Designing a minibinder against a Euglena BLUF domain

The target is the BLUF domain, a blue-light sensor, of photoactivated adenylate cyclase subunit alpha from Euglena gracilis. The site is a largely hydrophobic face of beta strands with adjoining loops.

Target sequence: LRRLMYLSASTEPEKCNAEYLADMAHVATLRNKQIGVSGFLLYSSPFFFQVIEGTDEDLDFLFAKISADPRHERCIVLANGPCTGRMYGEWHMK

Starting binder, 71 residues: SKYAEVLWEATRIYGEFKQGKRKGTPKEIANELAELEKEMVRVAKELGISKETRIGLVKIFRLMIKIVLNN

Structure prediction before any mutation:
């Protein structure tokens, strides 16, 4: 298992109201549960902060998609490393 | 690194809180996160982490604290 943490900036902070963020979190929750990725996402305008955990293959795939997502920019990996068990049993948002 | 260790500890505390697994009052947990925020800022400056990144992390720490206190 591996755990990765990143910070990024929203490209459209004016769109990031509670409804928008809830929809984003809902879609991400379903996708992450389906592929076996856990973690959480926080937003404090204009910054996204996310922790994800899963297998190396799953995280590499997911982070590539996250990095290419036009809804944020200046994505910076804060920490990335192996872990022995899941810390976040379910994916969560603010 | 020390920077990463502080960030992992903060997210561990927050994650345990969100899962109902963290012992302590909301105020006690918020104080732990506030102390880790201070340590994060200090270490980030020592390591030359960009100002934008430090600002973003301060905002994120403050959000975690707010969520903990609003329970």
């Amino acid at each position: 298992l591996r755990r990765l943490m990143y910070l990024s900036a929203s490209t459209e902070p004016e769109k990031c109201n509670a409804e928008y963020l809830a929809d984003m979190a809902h879609v991400a929750t379903l996708r992450n549960k389906q592929i076996g990725v856990s973690g959480f996402l926080l937003y404090s305008s204009p910054f996204f902060f996310q922790v994800i955990e899963g297998t190396d293959e799953d995280l590499d795939f997911l982070f590539a998609k996250i990095s290419a997502d036009p809804r944020h920019e200046r994505c910076i990996v804060l920490a990335n490393g192996p872990c022995t068990g899941r810390m976040y049993g379910e994916w969560h948002m603010k | 690194s020390k920077y990463a260790e502080v960030l992992w500890e903060a997210t561990r505390i927050y994650g345990e809180f969100k899962q109902g697994k963290r012992k302590g009052t909301p105020k006690e947990i918020a104080n732990e996160l506030a102390e880790l925020e201070k340590e994060m800022v200090r270490v980030a400056k020592e390591l030359g982490i960009s100002k934008e990144t430090r600002i973003g992390l301060v905002k994120i720490f403050r959000l975690m604290i707010k969520i903990v206190l609003n329970n």

All structures and binding effects here are computed, and however plausible, none is measured.

On the binder's first helix, Trp8, Thr11 and Tyr14 cover a patch that includes target Met5, Phe40 and Val51. The third helix lies across target Leu42, Phe47 and Phe49. Each step mutates the incumbent, the best design so far.

The first step changes binder Gln19 to Phe and Leu63 to Val. The glutamine hydrogen-bonds to the backbone of target Met87, and the leucine rests on target Leu42. Which is predicted to bind more tightly, variant or incumbent? Neither; they look equivalent, and the starting design stays. Phe19 lies along target Met87, Tyr88, Gly89 and His92, while Val63 meets target Lys94. The new packing may offset the lost contacts.

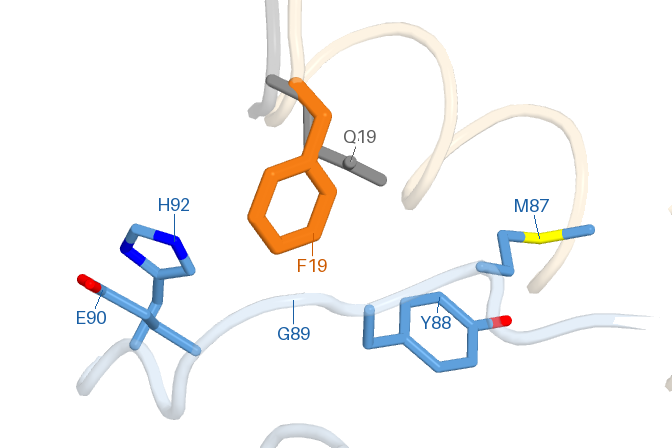
Binder Gln19 to Phe beside target Met87, Tyr88, Gly89 and His92, with the old side chain gray, the new one orange and target residues blue. Each close-up shows one of several predicted models, with close polar atoms joined by dashes; the text goes by what most predictions agree on, which may be fewer bonds.

Binder Tyr14 sits against target Phe40 and Leu42, and binder Met64 also touches that leucine. Can you say whether Tyr14 to Val with Met64 to Val raises binding? It doesn't; predicted binding falls. Val14 touches target Trp91 instead, and Val64 hardly reaches target Leu42. The shorter side chains probably leave this hydrophobic patch poorly covered, though their effects cannot be separated.

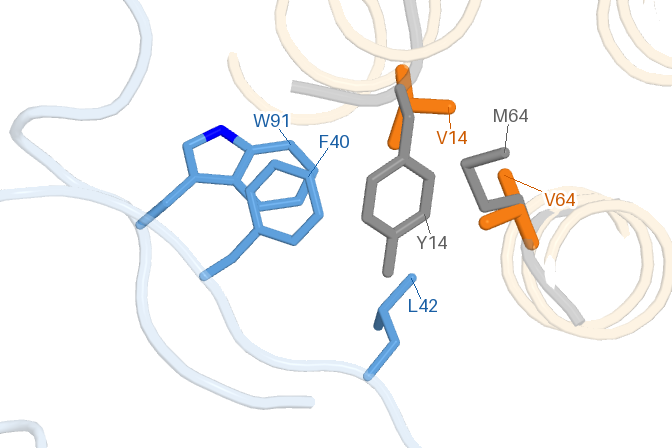
Binder Tyr14 to Val and Met64 to Val, with target Phe40, Leu42 and Trp91.

Binder Thr53, on the third helix, only grazes target Leu7, Ile76 and Leu78. Would Thr53 to Trp damage the interface? Yes, binding is predicted to suffer. The tryptophan reaches target Leu7, Ser8, Phe47, Arg74 and Ile76, but binder Thr11 loses contact with target Val51 and a hydrogen bond to target Tyr88, and binder Tyr14 leaves target Leu42. The bulky ring may lever the first helix out of place.

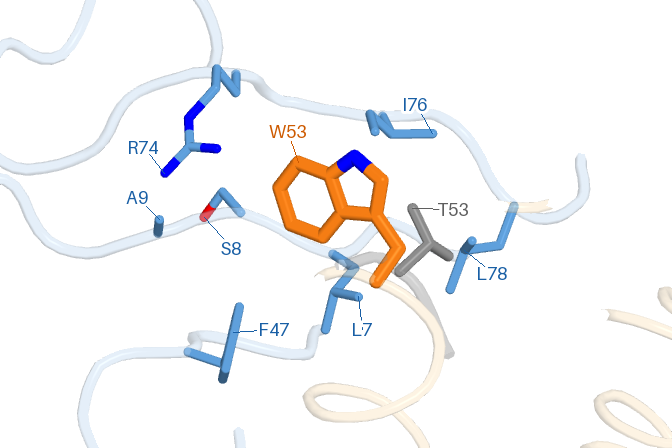
Binder Thr53 to Trp among target Leu7, Ser8, Phe47, Arg74 and Ile76.

Next come binder Tyr3 to Leu and Glu52 to His. The tyrosine brushes target Leu78, while the glutamate lies on target Phe47 and forms a salt bridge with target Arg74. Should we consider this a downgrade? No, it is a slight predicted upgrade, and both mutations are carried forward. Leu3 makes no lasting contact, and His52 stays on target Phe47, now joined by binder Ile55. The salt bridge seems dispensable, but neither mutation can claim the gain alone.

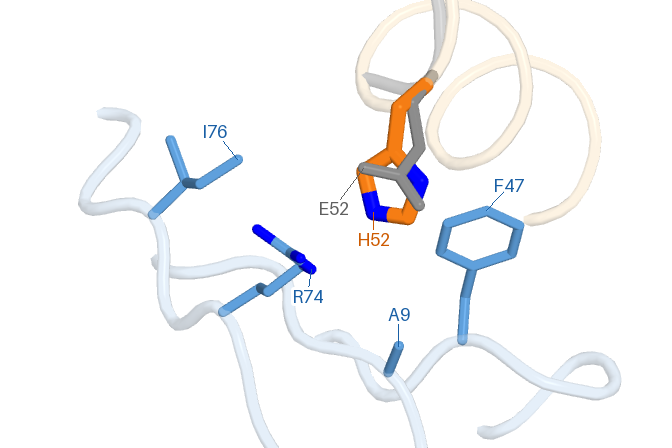
Binder Glu52 to His near target Phe47 and Arg74.

Binder Ala4, early in the first helix, scarcely reaches target Leu78 and Ala79. Compare Ala4 to Tyr with the incumbent: which binds more tightly in the prediction? The variant does, and it becomes the incumbent. Tyr4 settles against target Ala79, although binder Trp8 loses target Leu4. The larger ring probably covers strand surface that a methyl group leaves open.

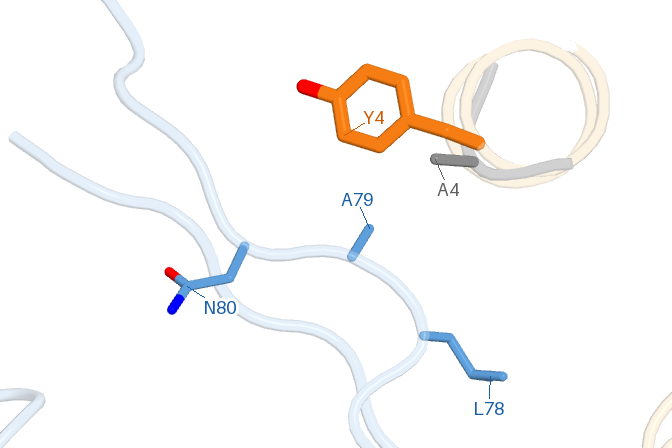
Binder Ala4 to Tyr beside target Leu78, Ala79 and Asn80.

In this incumbent, binder His52 touches target Phe47 and Arg74. Does His52 to Phe raise binding? No, it lowers predicted binding, and histidine stays. Phe52 keeps both partners and adds target Ala9, and further contacts appear elsewhere. The contacts do not explain this loss.

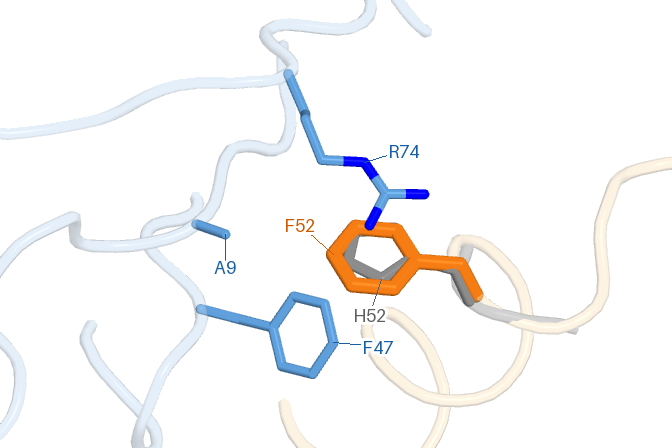
Binder His52 to Phe with target Ala9, Phe47 and Arg74.

On the first helix, binder Arg12 leans on target Met87, while binder Ile13 has no stable partner on the target. Would Arg12 to Glu with Ile13 to Val harm the interface? No, predicted binding holds, and the incumbent remains. Glu12 still meets target Met87 and Val13 stays clear, though binder Tyr4 slips off target Ala79. Packing against methionine may need only the side chain's carbon stem, whichever charge it carries.

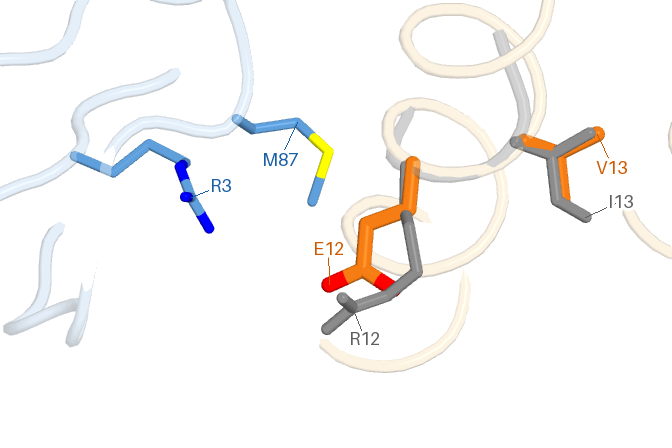
Binder Arg12 to Glu and Ile13 to Val, with target Arg3 and Met87.

Now take binder Lys18 to Gly and Gln19 to Val. The lysine skims target Lys94; the glutamine touches target Tyr88 and hydrogen-bonds to the backbones of target Met87 and Gly89. Is this variant a downgrade? Yes, it is predicted to be. Val19 shifts to target Glu90 and Trp91, Gly18 only grazes that tryptophan, and binder Leu57 leaves target Phe49. Valine cannot make glutamine's side-chain hydrogen bonds, and glycine may loosen the helix, but this step isolates neither effect.

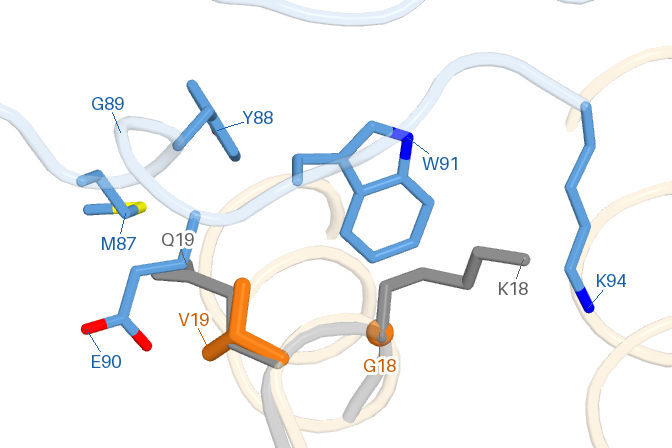
Binder Lys18 to Gly and Gln19 to Val beside target Met87 through Trp91 and Lys94.

The next step combines binder Tyr4 to Glu, Arg12 to Glu and His52 to Phe. The old residues touch, respectively, target Ala79, Met87, and Phe47 with Arg74. Which design should bind more tightly? The incumbent, according to the prediction. All those contacts persist, and Phe52 adds target Ala9, so contacts alone give no explanation. Glutamate may be a poor substitute for tyrosine's ring, and Phe52 is already unfavorable by itself.

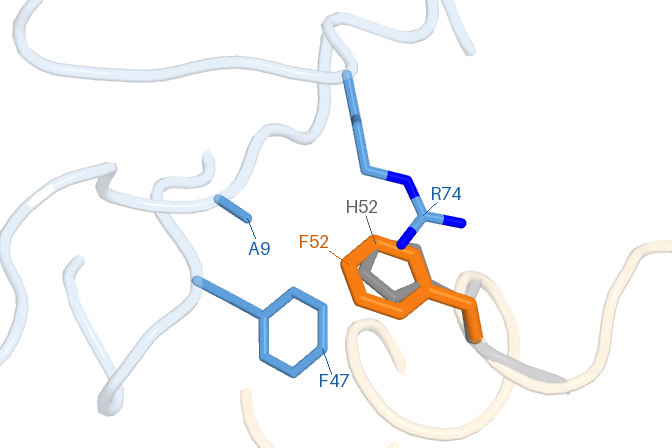
Binder His52 to Phe, one mutation of this step, near target Ala9, Phe47 and Arg74.

Binder Tyr14 covers target Phe40 and Leu42, binder Ile55 meets target Phe47, and binder Met64 meets target Leu42. Do Tyr14 to Trp, Ile55 to Trp and Met64 to Ile together raise binding? They don't; computed binding drops. Each keeps its partners and Trp14 adds target Trp91, but binder Thr11 loses target Val51. The added bulk may disturb a close fit, though no single mutation can be blamed.

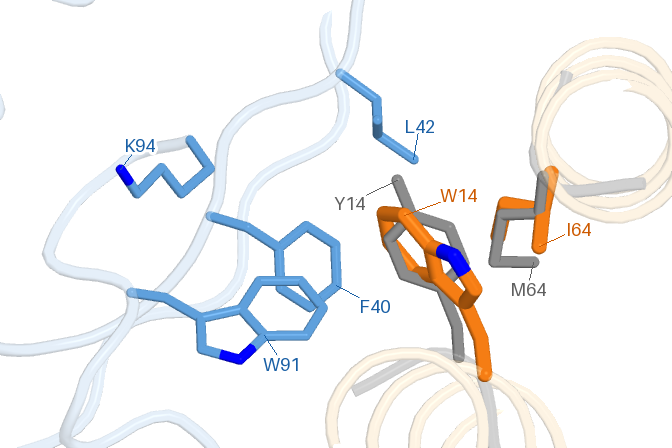
Binder Tyr14 to Trp and Met64 to Ile, with target Phe40, Leu42 and Trp91.

Return to binder Gln19, which touches target Tyr88 and bonds to the backbones of target Met87 and Gly89. Can you tell whether Gln19 to Ser damages the interface? It appears not to; binding is expected to hold, and the incumbent is kept. Ser19 has no persistent contact, while binder Tyr14 gains a hydrogen bond to the backbone of target Lys94. Glutamine's bonds may be worth little here, since water can also satisfy a loop's backbone.

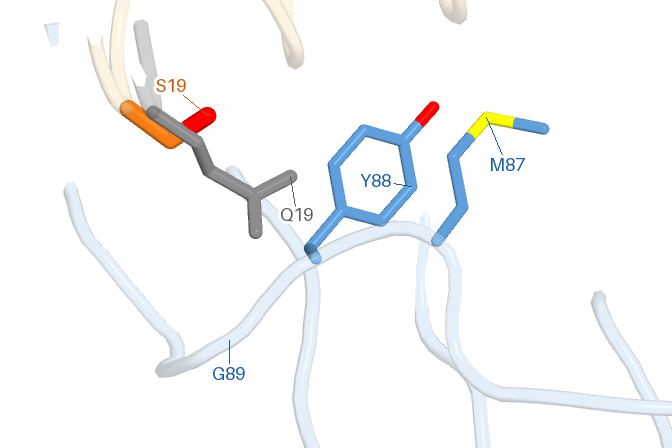
Binder Gln19 to Ser beside target Met87, Tyr88 and Gly89.

Consider binder Tyr4 to Glu, Thr11 to Pro and Lys27 to Arg. The tyrosine touches target Ala79, and the lysine, on the second helix, has no steady target partner. The threonine nestles among target Met5, Phe40, Phe49 and Val51, with a backbone hydrogen bond to target Tyr88. Should this count as a downgrade? Yes, a predicted downgrade. Glu4 keeps target Ala79 and Arg27 stays clear. Pro11 retains all but target Val51, and binder Leu57 loses target Phe49. Proline may strain the helix, although losing Tyr4 could also matter.

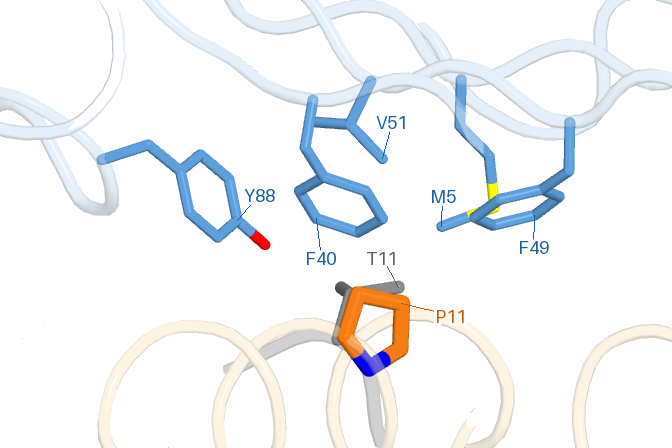
Binder Thr11 to Pro among target Met5, Phe40, Phe49, Val51 and Tyr88.

Another step changes binder Tyr4 to Ala, Glu35 to Arg and His52 to Arg. The tyrosine rests on target Ala79, the histidine on target Phe47 and Arg74, and the second-helix glutamate makes no lasting target contact. Which is modelled to bind more tightly, variant or incumbent? The incumbent. Ala4 hardly reaches the target, Arg35 stays clear, and binder Ile55 leaves target Phe47. Arg52 keeps that phenylalanine but sits close to target Arg74. Charge repulsion and the missing tyrosine are both plausible causes.

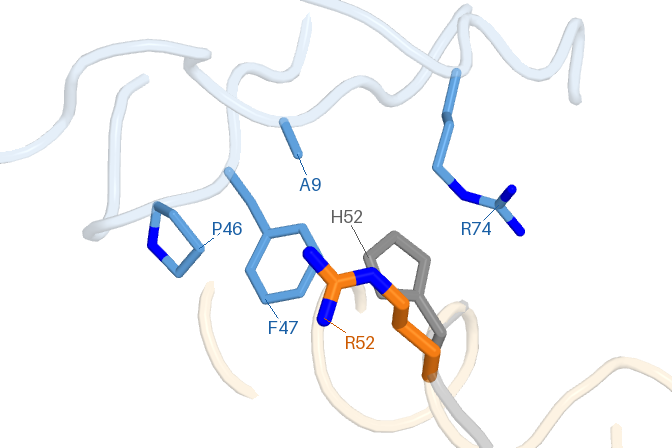
Binder His52 to Arg near target Phe47 and Arg74.

Now combine binder Arg12 to Glu, His52 to Phe and Thr53 to Val. The arginine touches target Met87, the histidine meets target Phe47 and Arg74, and the threonine grazes target Leu7, Ile76 and Leu78. Does binding rise? It does, slightly, in the prediction, and all three are kept. Glu12 retains target Met87 and forms a salt bridge with target Arg3. Phe52 adds target Ala9 and Ile76, and Val53 fits against target Leu7 and Ile76, while the binder's own Leu7 loses target Met5. Valine, threonine's size but nonpolar, may suit a spot too tight for tryptophan and help seat Phe52, though it is never tested alone.

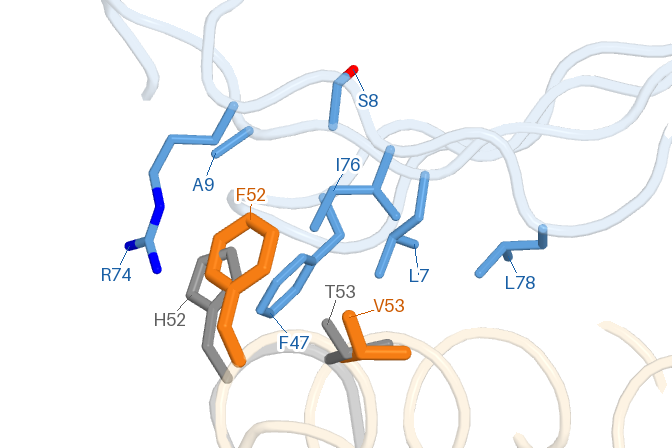
Binder His52 to Phe and Thr53 to Val, with target Leu7, Ala9, Phe47, Arg74 and Ile76.

This design is the best overall, predicted to be far better than the start, with a confidently modelled interface. It carries Tyr3 to Leu, Ala4 to Tyr, Arg12 to Glu, Glu52 to Phe by way of His, and Thr53 to Val.

Final binder: SKLYEVLWEATEIYGEFKQGKRKGTPKEIANELAELEKEMVRVAKELGISKFVRIGLVKIFRLMIKIVLNN

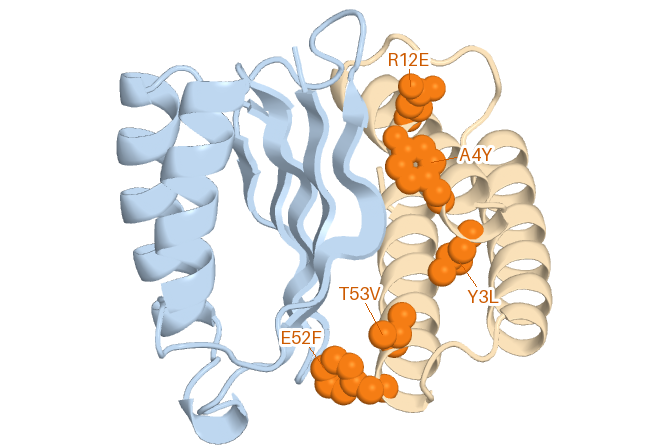
The final complex, with the target pale blue, the binder pale orange and side chains that differ from the start as orange spheres.

What, then, does this target want? The predictions favor two helices fitted closely over its hydrophobic strands. On the binder's first helix, that means tyrosine at position 4 against target Ala79, the only gain traced to a single mutation, along with compact Thr11 and aromatic Tyr14 around target Phe40. Binder Trp8, Lys59 and Ile60 also carry the modelled interface, but are never varied. Position 12 accepts either charge, with glutamate able to pair with target Arg3, and position 19 tolerates serine.

On the third helix, the predictions favor a small nonpolar residue at 53, with phenylalanine at 52 only in the company of Val53 and Glu12, and Met64 retained over target Leu42. They disfavor tryptophan at 53 and, on the weaker evidence of combined mutations, positive charge near target Arg74, proline or glycine within the first helix, and valines at 14 and 64.